Tuning a nanobody against a DUF2314 domain

Target, a DUF2314 domain-containing protein from an unclassified Sphingomonas: MEAVNWSLDDGEELAALYPKTFLIAPRETRVRLEPGEYAKAIFRFPSAQHENGEAVERMWLIVHSNDNGRYIGRLANEPASKPDDLRLAHGAWIEFEARHIINWENASEESRAAVENPDADFWTGV

Starting binder, a nanobody: QVQLVESGGGLVQAGGSLRLSCAASGSNVSRDDMGWYRQAPGKQRELVAAIYSLVYLNYADSVKGRFTLSRDNAKNTVYLQMNSLKPEDTAVYYCNVDKPKSYWGQGTQVTVSS

Modelled complex:
């Protein structure tokens, strides 16, 4: 995979810096997400739409694999700001870790189907 | 299925107060990221106040110190206490739950007369 120009904020670091105002689930929960479950992360990416050239967006991922808290997932949102790097789009494959997860959700019928079929309407029906 | 019902809007004189309520079903206000947005005629919808995860509160600069977001977990309800209202606060106010599929209420009108 080619290098990307976006990053994910470290939610564990943020929780440590702001312990009264930035709370996340226990690490034990964040390392045990299963395929089809959702993870929310803070994406930081270059975007010409912003005066400072950078967008920061909280976006959802559908988990596709979990290797002891090292995840591969697919972006389940379309960025609200246009990224300079168009590879950051709905359906993009994203590597992330438990430390990046700021929220999570149980799997749905839609997300389970989306994991099983890379051509599911969820990914292609934009 | 998530459903959100806003209430508490109305007409109020400048300097007055209103409390908006958002009753949720199919979501858990103690866990879900929730917020209030507003849209004035001819303007884009903008964030007013949000509560993330558990306790993180984020307010738009224009309402900071005047509006207070809170929640009642037993009633599965989020509130927006709006004090020192100004005519520029006039808008339709929408409740939002930020799940993988965003959910919105139908909105409640707030009108602040000078």

The site combines target strands, bearing Y38, K40, R58, W60, W104 and E105, with a loop around T21 and L23. Numbering runs sequentially along each chain, without an antibody scheme. All structures and outcomes are computed, so experiments might disagree. Each round substitutes binder residues in the baseline, the best design so far, and every contact partner named belongs to the target.

Q: Round 1 makes Y56R in CDR2 and P100A in CDR3. Y56 rests on T21, and P100 on Y38, W60 and E105. Does this favour or disfavour binding?

A: It disfavours predicted binding, and no reliable pose emerges. Alanine may cover those target aromatics less well than proline's ring.

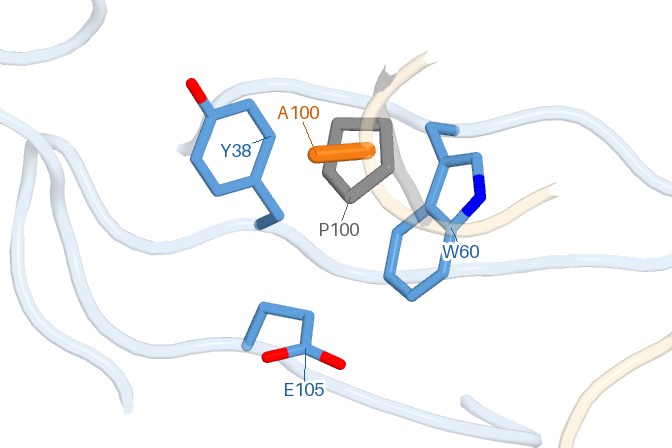
P100A near Y38, W60 and E105, with the old side chain gray, the new one orange and target residues blue. Here and below, any dashes link polar atoms that lie close in one sampled model; the text goes by what most predictions agree on, which may be fewer bonds.

Q: Round 2 pairs Y56S, at the T21 contact, with K99M. K99 salt-bridges E105, and its backbone hydrogen-bonds to W60. Is this likely to hurt?

A: Yes, predicted binding falls, with the placement uncertain. Methionine cannot form the salt bridge, though Y56S may also matter.

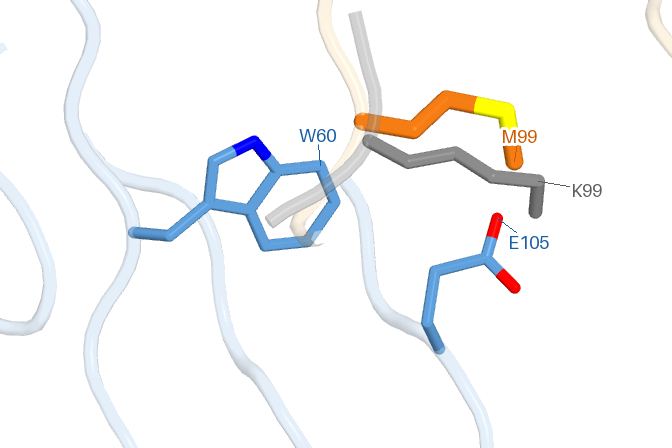
K99M near W60 and E105.

Q: Round 3 tries R31T and D33S in CDR1. R31 salt-bridges E105, lies against W104 and hydrogen-bonds to its backbone; D33 pairs with K40. Is binding preserved?

A: No, it is predicted to weaken. The pose is unresolved, but losing both complementary charges is a plausible cause.

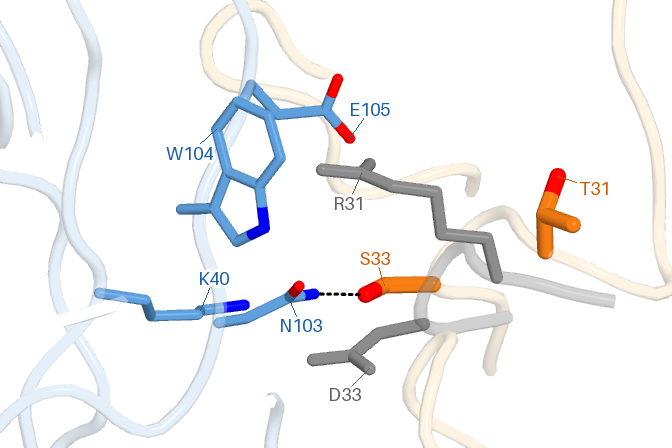
R31T and D33S near K40, W104 and E105.

Q: Round 4 makes R31K, beside W104 and E105, and P100T, against Y38, W60 and E105. Could this boost binding?

A: No, modelled binding drops, without a dependable pose. Lysine keeps the charge, so arginine's broader hydrogen-bonding group or proline's ring may be what is missed.

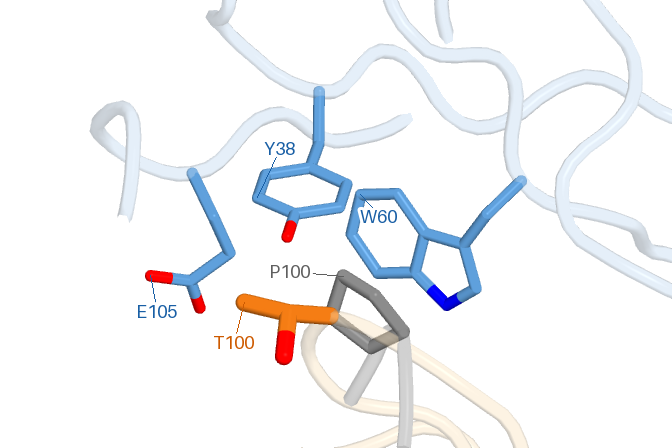
P100T near Y38, W60 and E105.

Q: Round 5 revisits those contacts with R31H and P100N. Is binding favoured or disfavoured?

A: Disfavoured, the prediction says, with no clear arrangement. Histidine is shorter and mostly neutral, and polar asparagine may suit aromatic neighbours poorly.

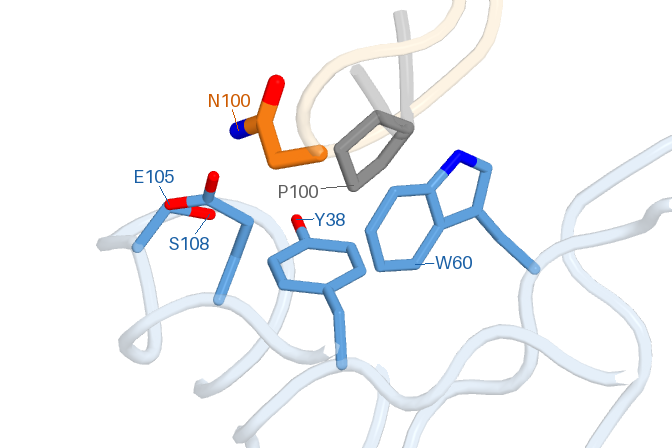
P100N near Y38, W60 and E105.

Q: Round 6 combines Y56R, at the T21 contact, with D98N, where the CDR3 aspartate pairs with K40. Will the interaction suffer?

A: Yes, it is predicted to, and the pose is uncertain. Both substitutions make the binder more positive, perhaps unwelcome near the target's K40 and R58.

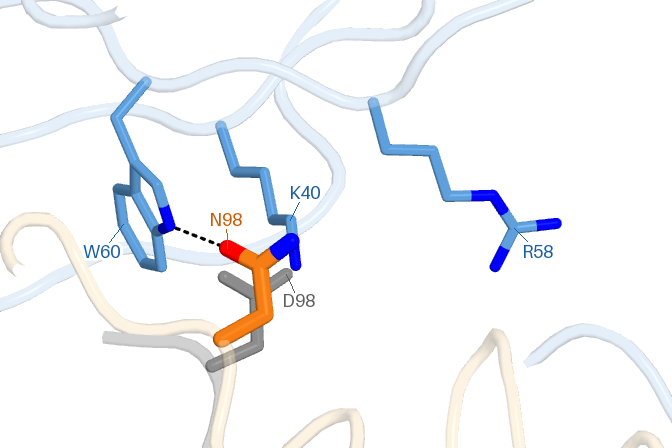
D98N near K40, R58 and W60.

Q: Round 7 makes L54K and P100L. In CDR2, L54 leans on L23, while P100 meets Y38, W60 and E105. Does binding hold up?

A: No, computed binding is reduced, with no trustworthy pose. Leucine at 100 stays nonpolar but lacks proline's backbone constraint, which may matter.

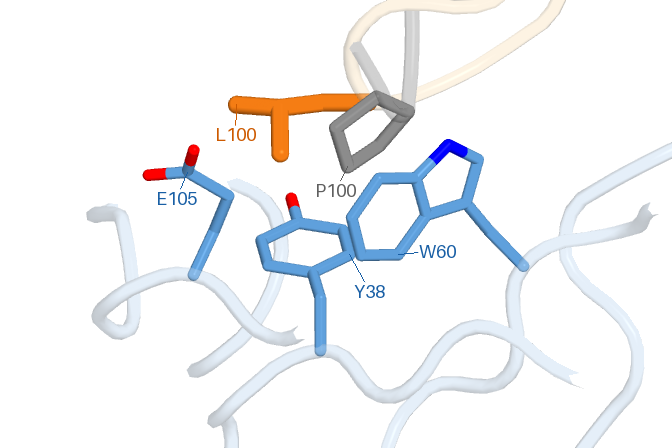
P100L near Y38, W60 and E105.

Q: Round 8 tries D32Y and Y52R. In CDR1, D32 sits near the similarly negative E105; in CDR2, Y52 lies against R58. Could binding strengthen?

A: Yes, predicted binding improves greatly, and this becomes the baseline. Y32 packs against W60 and hydrogen-bonds to E105, R31 gains hydrogen bonds to N103, and R52 only grazes R58. Trading repulsion for aromatic contact probably helps, although neither substitution is tested alone.

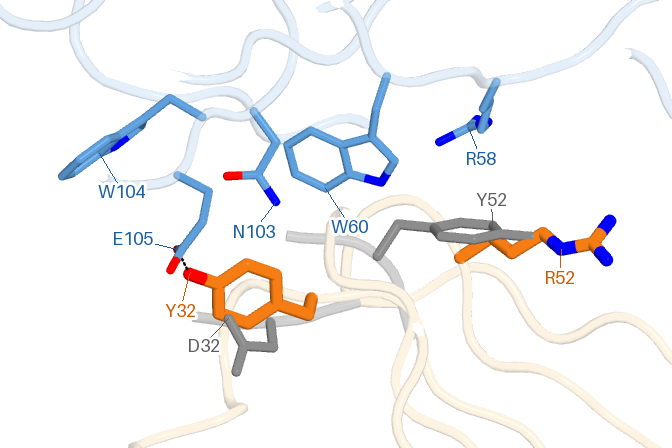
D32Y and Y52R near R58, W60 and E105.

Q: Round 9 makes Y32T and K99V. Y32 engages W60 and E105, and K99 pairs with E105. Which way does binding go?

A: Sharply down in the prediction, with no settled pose. These short side chains probably cannot reach the same partners.

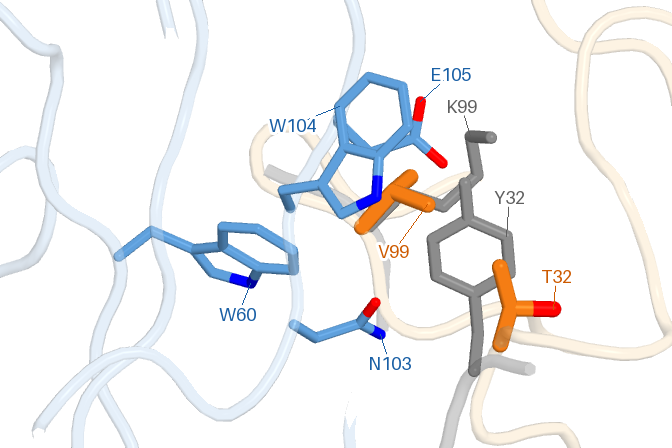
Y32T and K99V near W60 and E105.

Q: Round 10 makes Y32I, at the W60 and E105 contact, and R52V, where arginine brushes R58. Is harm likely?

A: Yes, a large loss is predicted, and placement is unreliable. Isoleucine offers neither ring nor hydroxyl, so hydrophobicity alone may not suffice at 32.

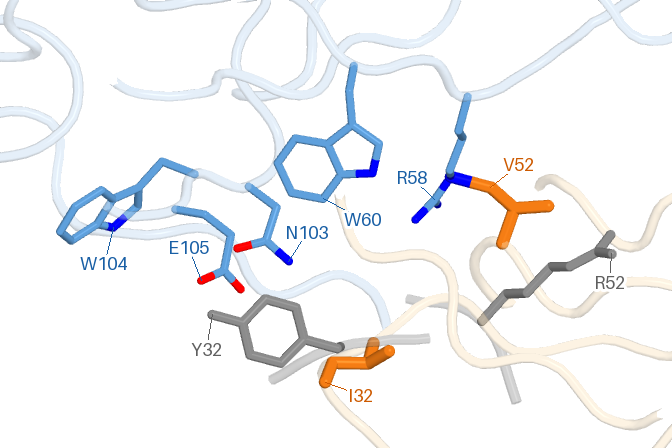
Y32I and R52V near R58, W60 and E105.

Q: Round 11 tries L54G and Y56M. L54 rests on L23, while Y56 now has no consistent partner. Is binding preserved?

A: Preserved and improved, by prediction, so both substitutions join the baseline. M56 settles against F22, and G54 scarcely meets L23. Flexible methionine may fit this target loop better, with glycine letting CDR2 adjust.

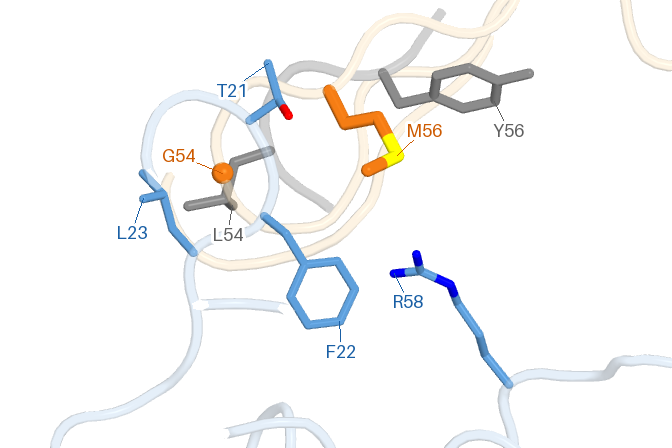
L54G and Y56M near T21, F22 and L23.

Q: Round 12 makes R31Y and D98E. R31 engages N103, W104 and E105; D98 pairs with K40 and hydrogen-bonds to W60. Could this boost binding?

A: No, modelled binding falls steeply, leaving no credible pose. Tyrosine forfeits the salt bridge, and glutamate's extra length may misplace its charge.

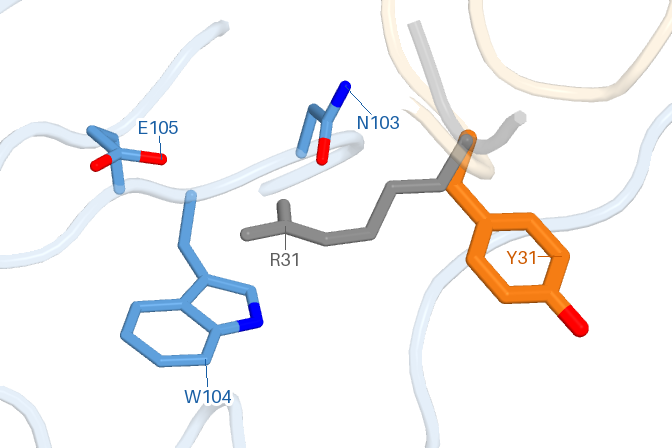
R31Y near N103, W104 and E105.

Q: Round 13 tries R52H and S53E. R52 lies against R58 despite their shared charge. S53 touches F22, hydrogen-bonds to R58 and makes a backbone hydrogen bond with L23. Is binding favoured or disfavoured?

A: Neither: predicted binding is about level, and the baseline stays. H52 still packs on R58, while E53 keeps the F22 and L23 contacts, salt-bridges R58 and reaches I102. The contacts do not explain why better charge matching brings no gain.

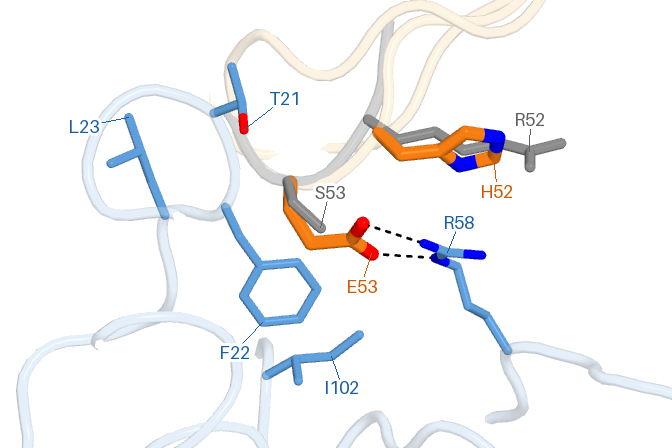
R52H and S53E near F22, L23, R58 and I102.

Q: Round 14 makes Y32G and P100Q. Both old residues touch W60 and E105, and P100 also meets Y38. Will this hurt?

A: Yes, heavily, according to the prediction, which finds no firm pose. Removing both rings probably leaves W60 poorly covered.

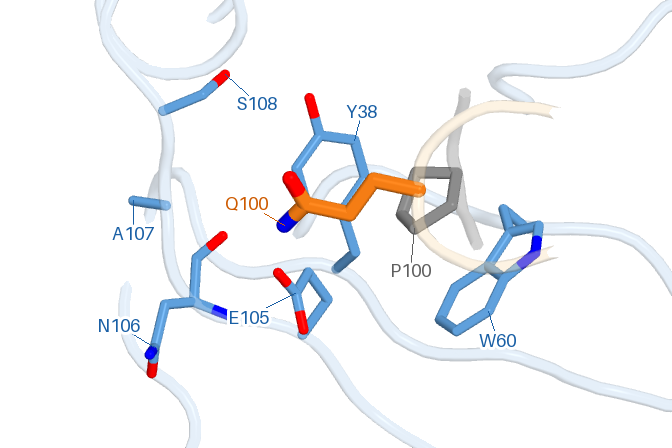
P100Q, overlaid on the baseline pose, near Y38, W60 and E105.

Q: Round 15 tries G54K and M56F. G54 skims L23, and M56 rests on F22. Is binding maintained?

A: No, it is predicted to decline. K54 packs against L23, while F56 contacts T21, including a backbone hydrogen bond, instead of F22. The added bulk may shift CDR2 unfavourably.

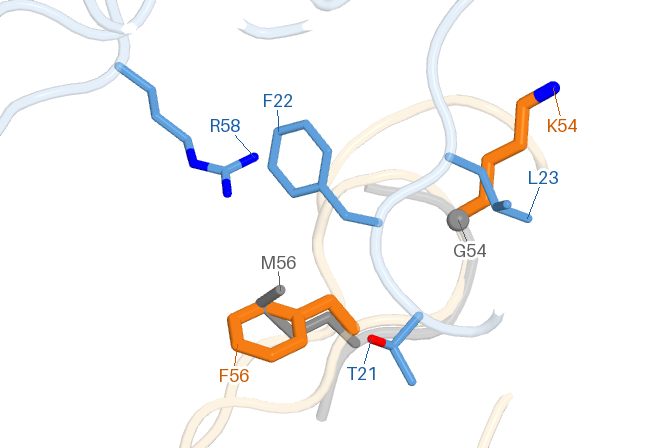
G54K and M56F near T21, F22 and L23.

Q: Round 16 makes S53V and V55G. S53 engages F22, L23 and R58, and V55 lies against T21 and L23. Could binding increase?

A: Yes, predicted binding rises, giving a new baseline. V53 and G55 touch the target only lightly, and R31 stops packing on W104, but M56 gains Y18. A more flexible CDR2 may seat the methionine better.

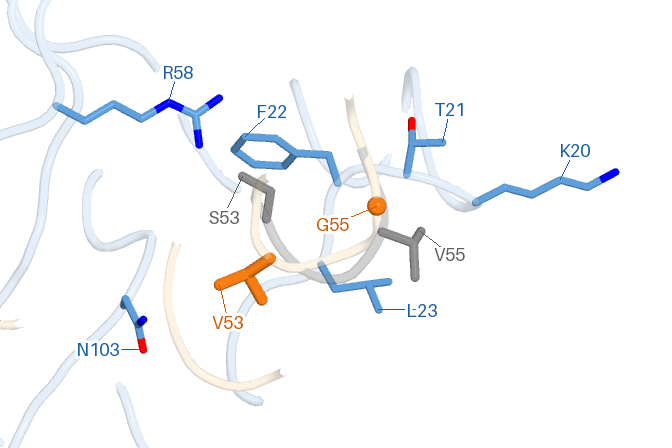
S53V and V55G near T21, F22, L23 and R58.

Q: Round 17 tries G54S and G55Q. Both glycines graze T21, and G54 also brushes K20 and L23. Does this favour or disfavour binding?

A: It strongly disfavours modelled binding. S54 hydrogen-bonds to the T21 backbone and meets F22 and L23, but Q55 finds no steady partner, and M56 loses Y18, F22 and its backbone bond to T21. The glycines probably permit the loop shape M56 needs.

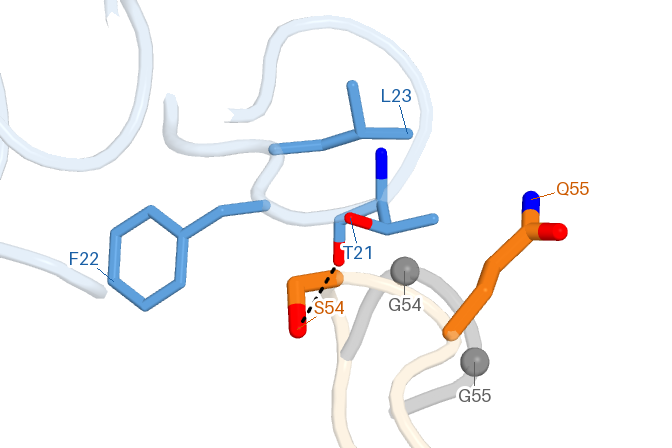
G54S and G55Q near T21, F22 and L23.

Q: Round 18 makes R52K, against R58, and G54M, where glycine skims K20, T21 and L23. Is the interaction likely to suffer?

A: Yes, a large drop is predicted, with no convincing pose. Methionine may crowd the turn, though lysine could contribute.

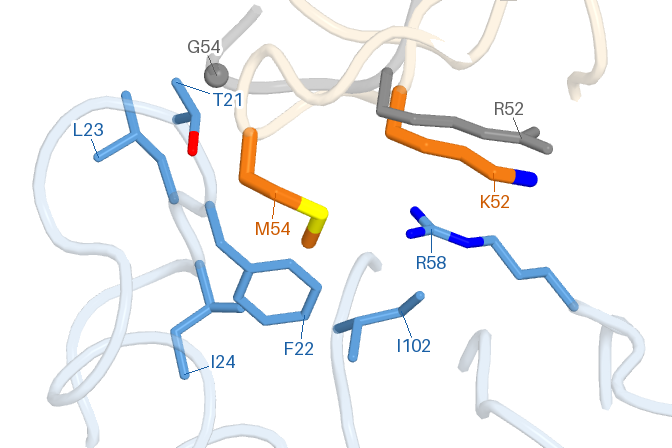
R52K and G54M, overlaid on the baseline pose, near T21, L23 and R58.

The best design is the round 16 baseline, carrying D32Y, Y52R, S53V, L54G, V55G and Y56M. It is predicted to bind far better than the start, with moderate confidence in its interface.

Final sequence: QVQLVESGGGLVQAGGSLRLSCAASGSNVSRYDMGWYRQAPGKQRELVAAIRVGGMLNYADSVKGRFTLSRDNAKNTVYLQMNSLKPEDTAVYYCNVDKPKSYWGQGTQVTVSS

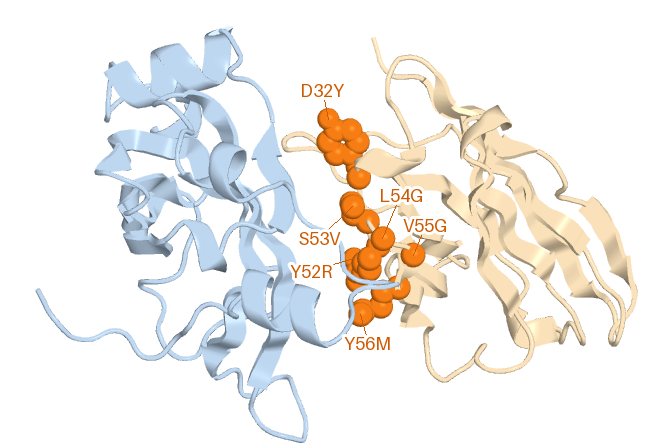
The final complex, with the target pale blue, the binder pale orange and side chains differing from the start as orange spheres.

What does this target want? Because substitutions come in pairs, individual preferences remain inferences. On the strands, the predictions favour binder R31 reaching N103, W104 and E105, and aspartates at 33 and 98 facing K40, with D33 also pairing with R58. Around the target's W60, they favour tyrosine at 32, whose hydroxyl reaches E105, the backbone hydrogen bond from K99, and compact proline at 100, which also covers Y38.

Along the target loop, they favour glycines at binder positions 54 and 55 and methionine at 56, resting on Y18, T21 and F22. Positions 52 and 53 show less clear preferences. The predictions argue against a negative or small residue at 32, replacing R31 or P100, neutralising the aspartates, and refilling the CDR2 glycines, even when the new side chains make contacts of their own.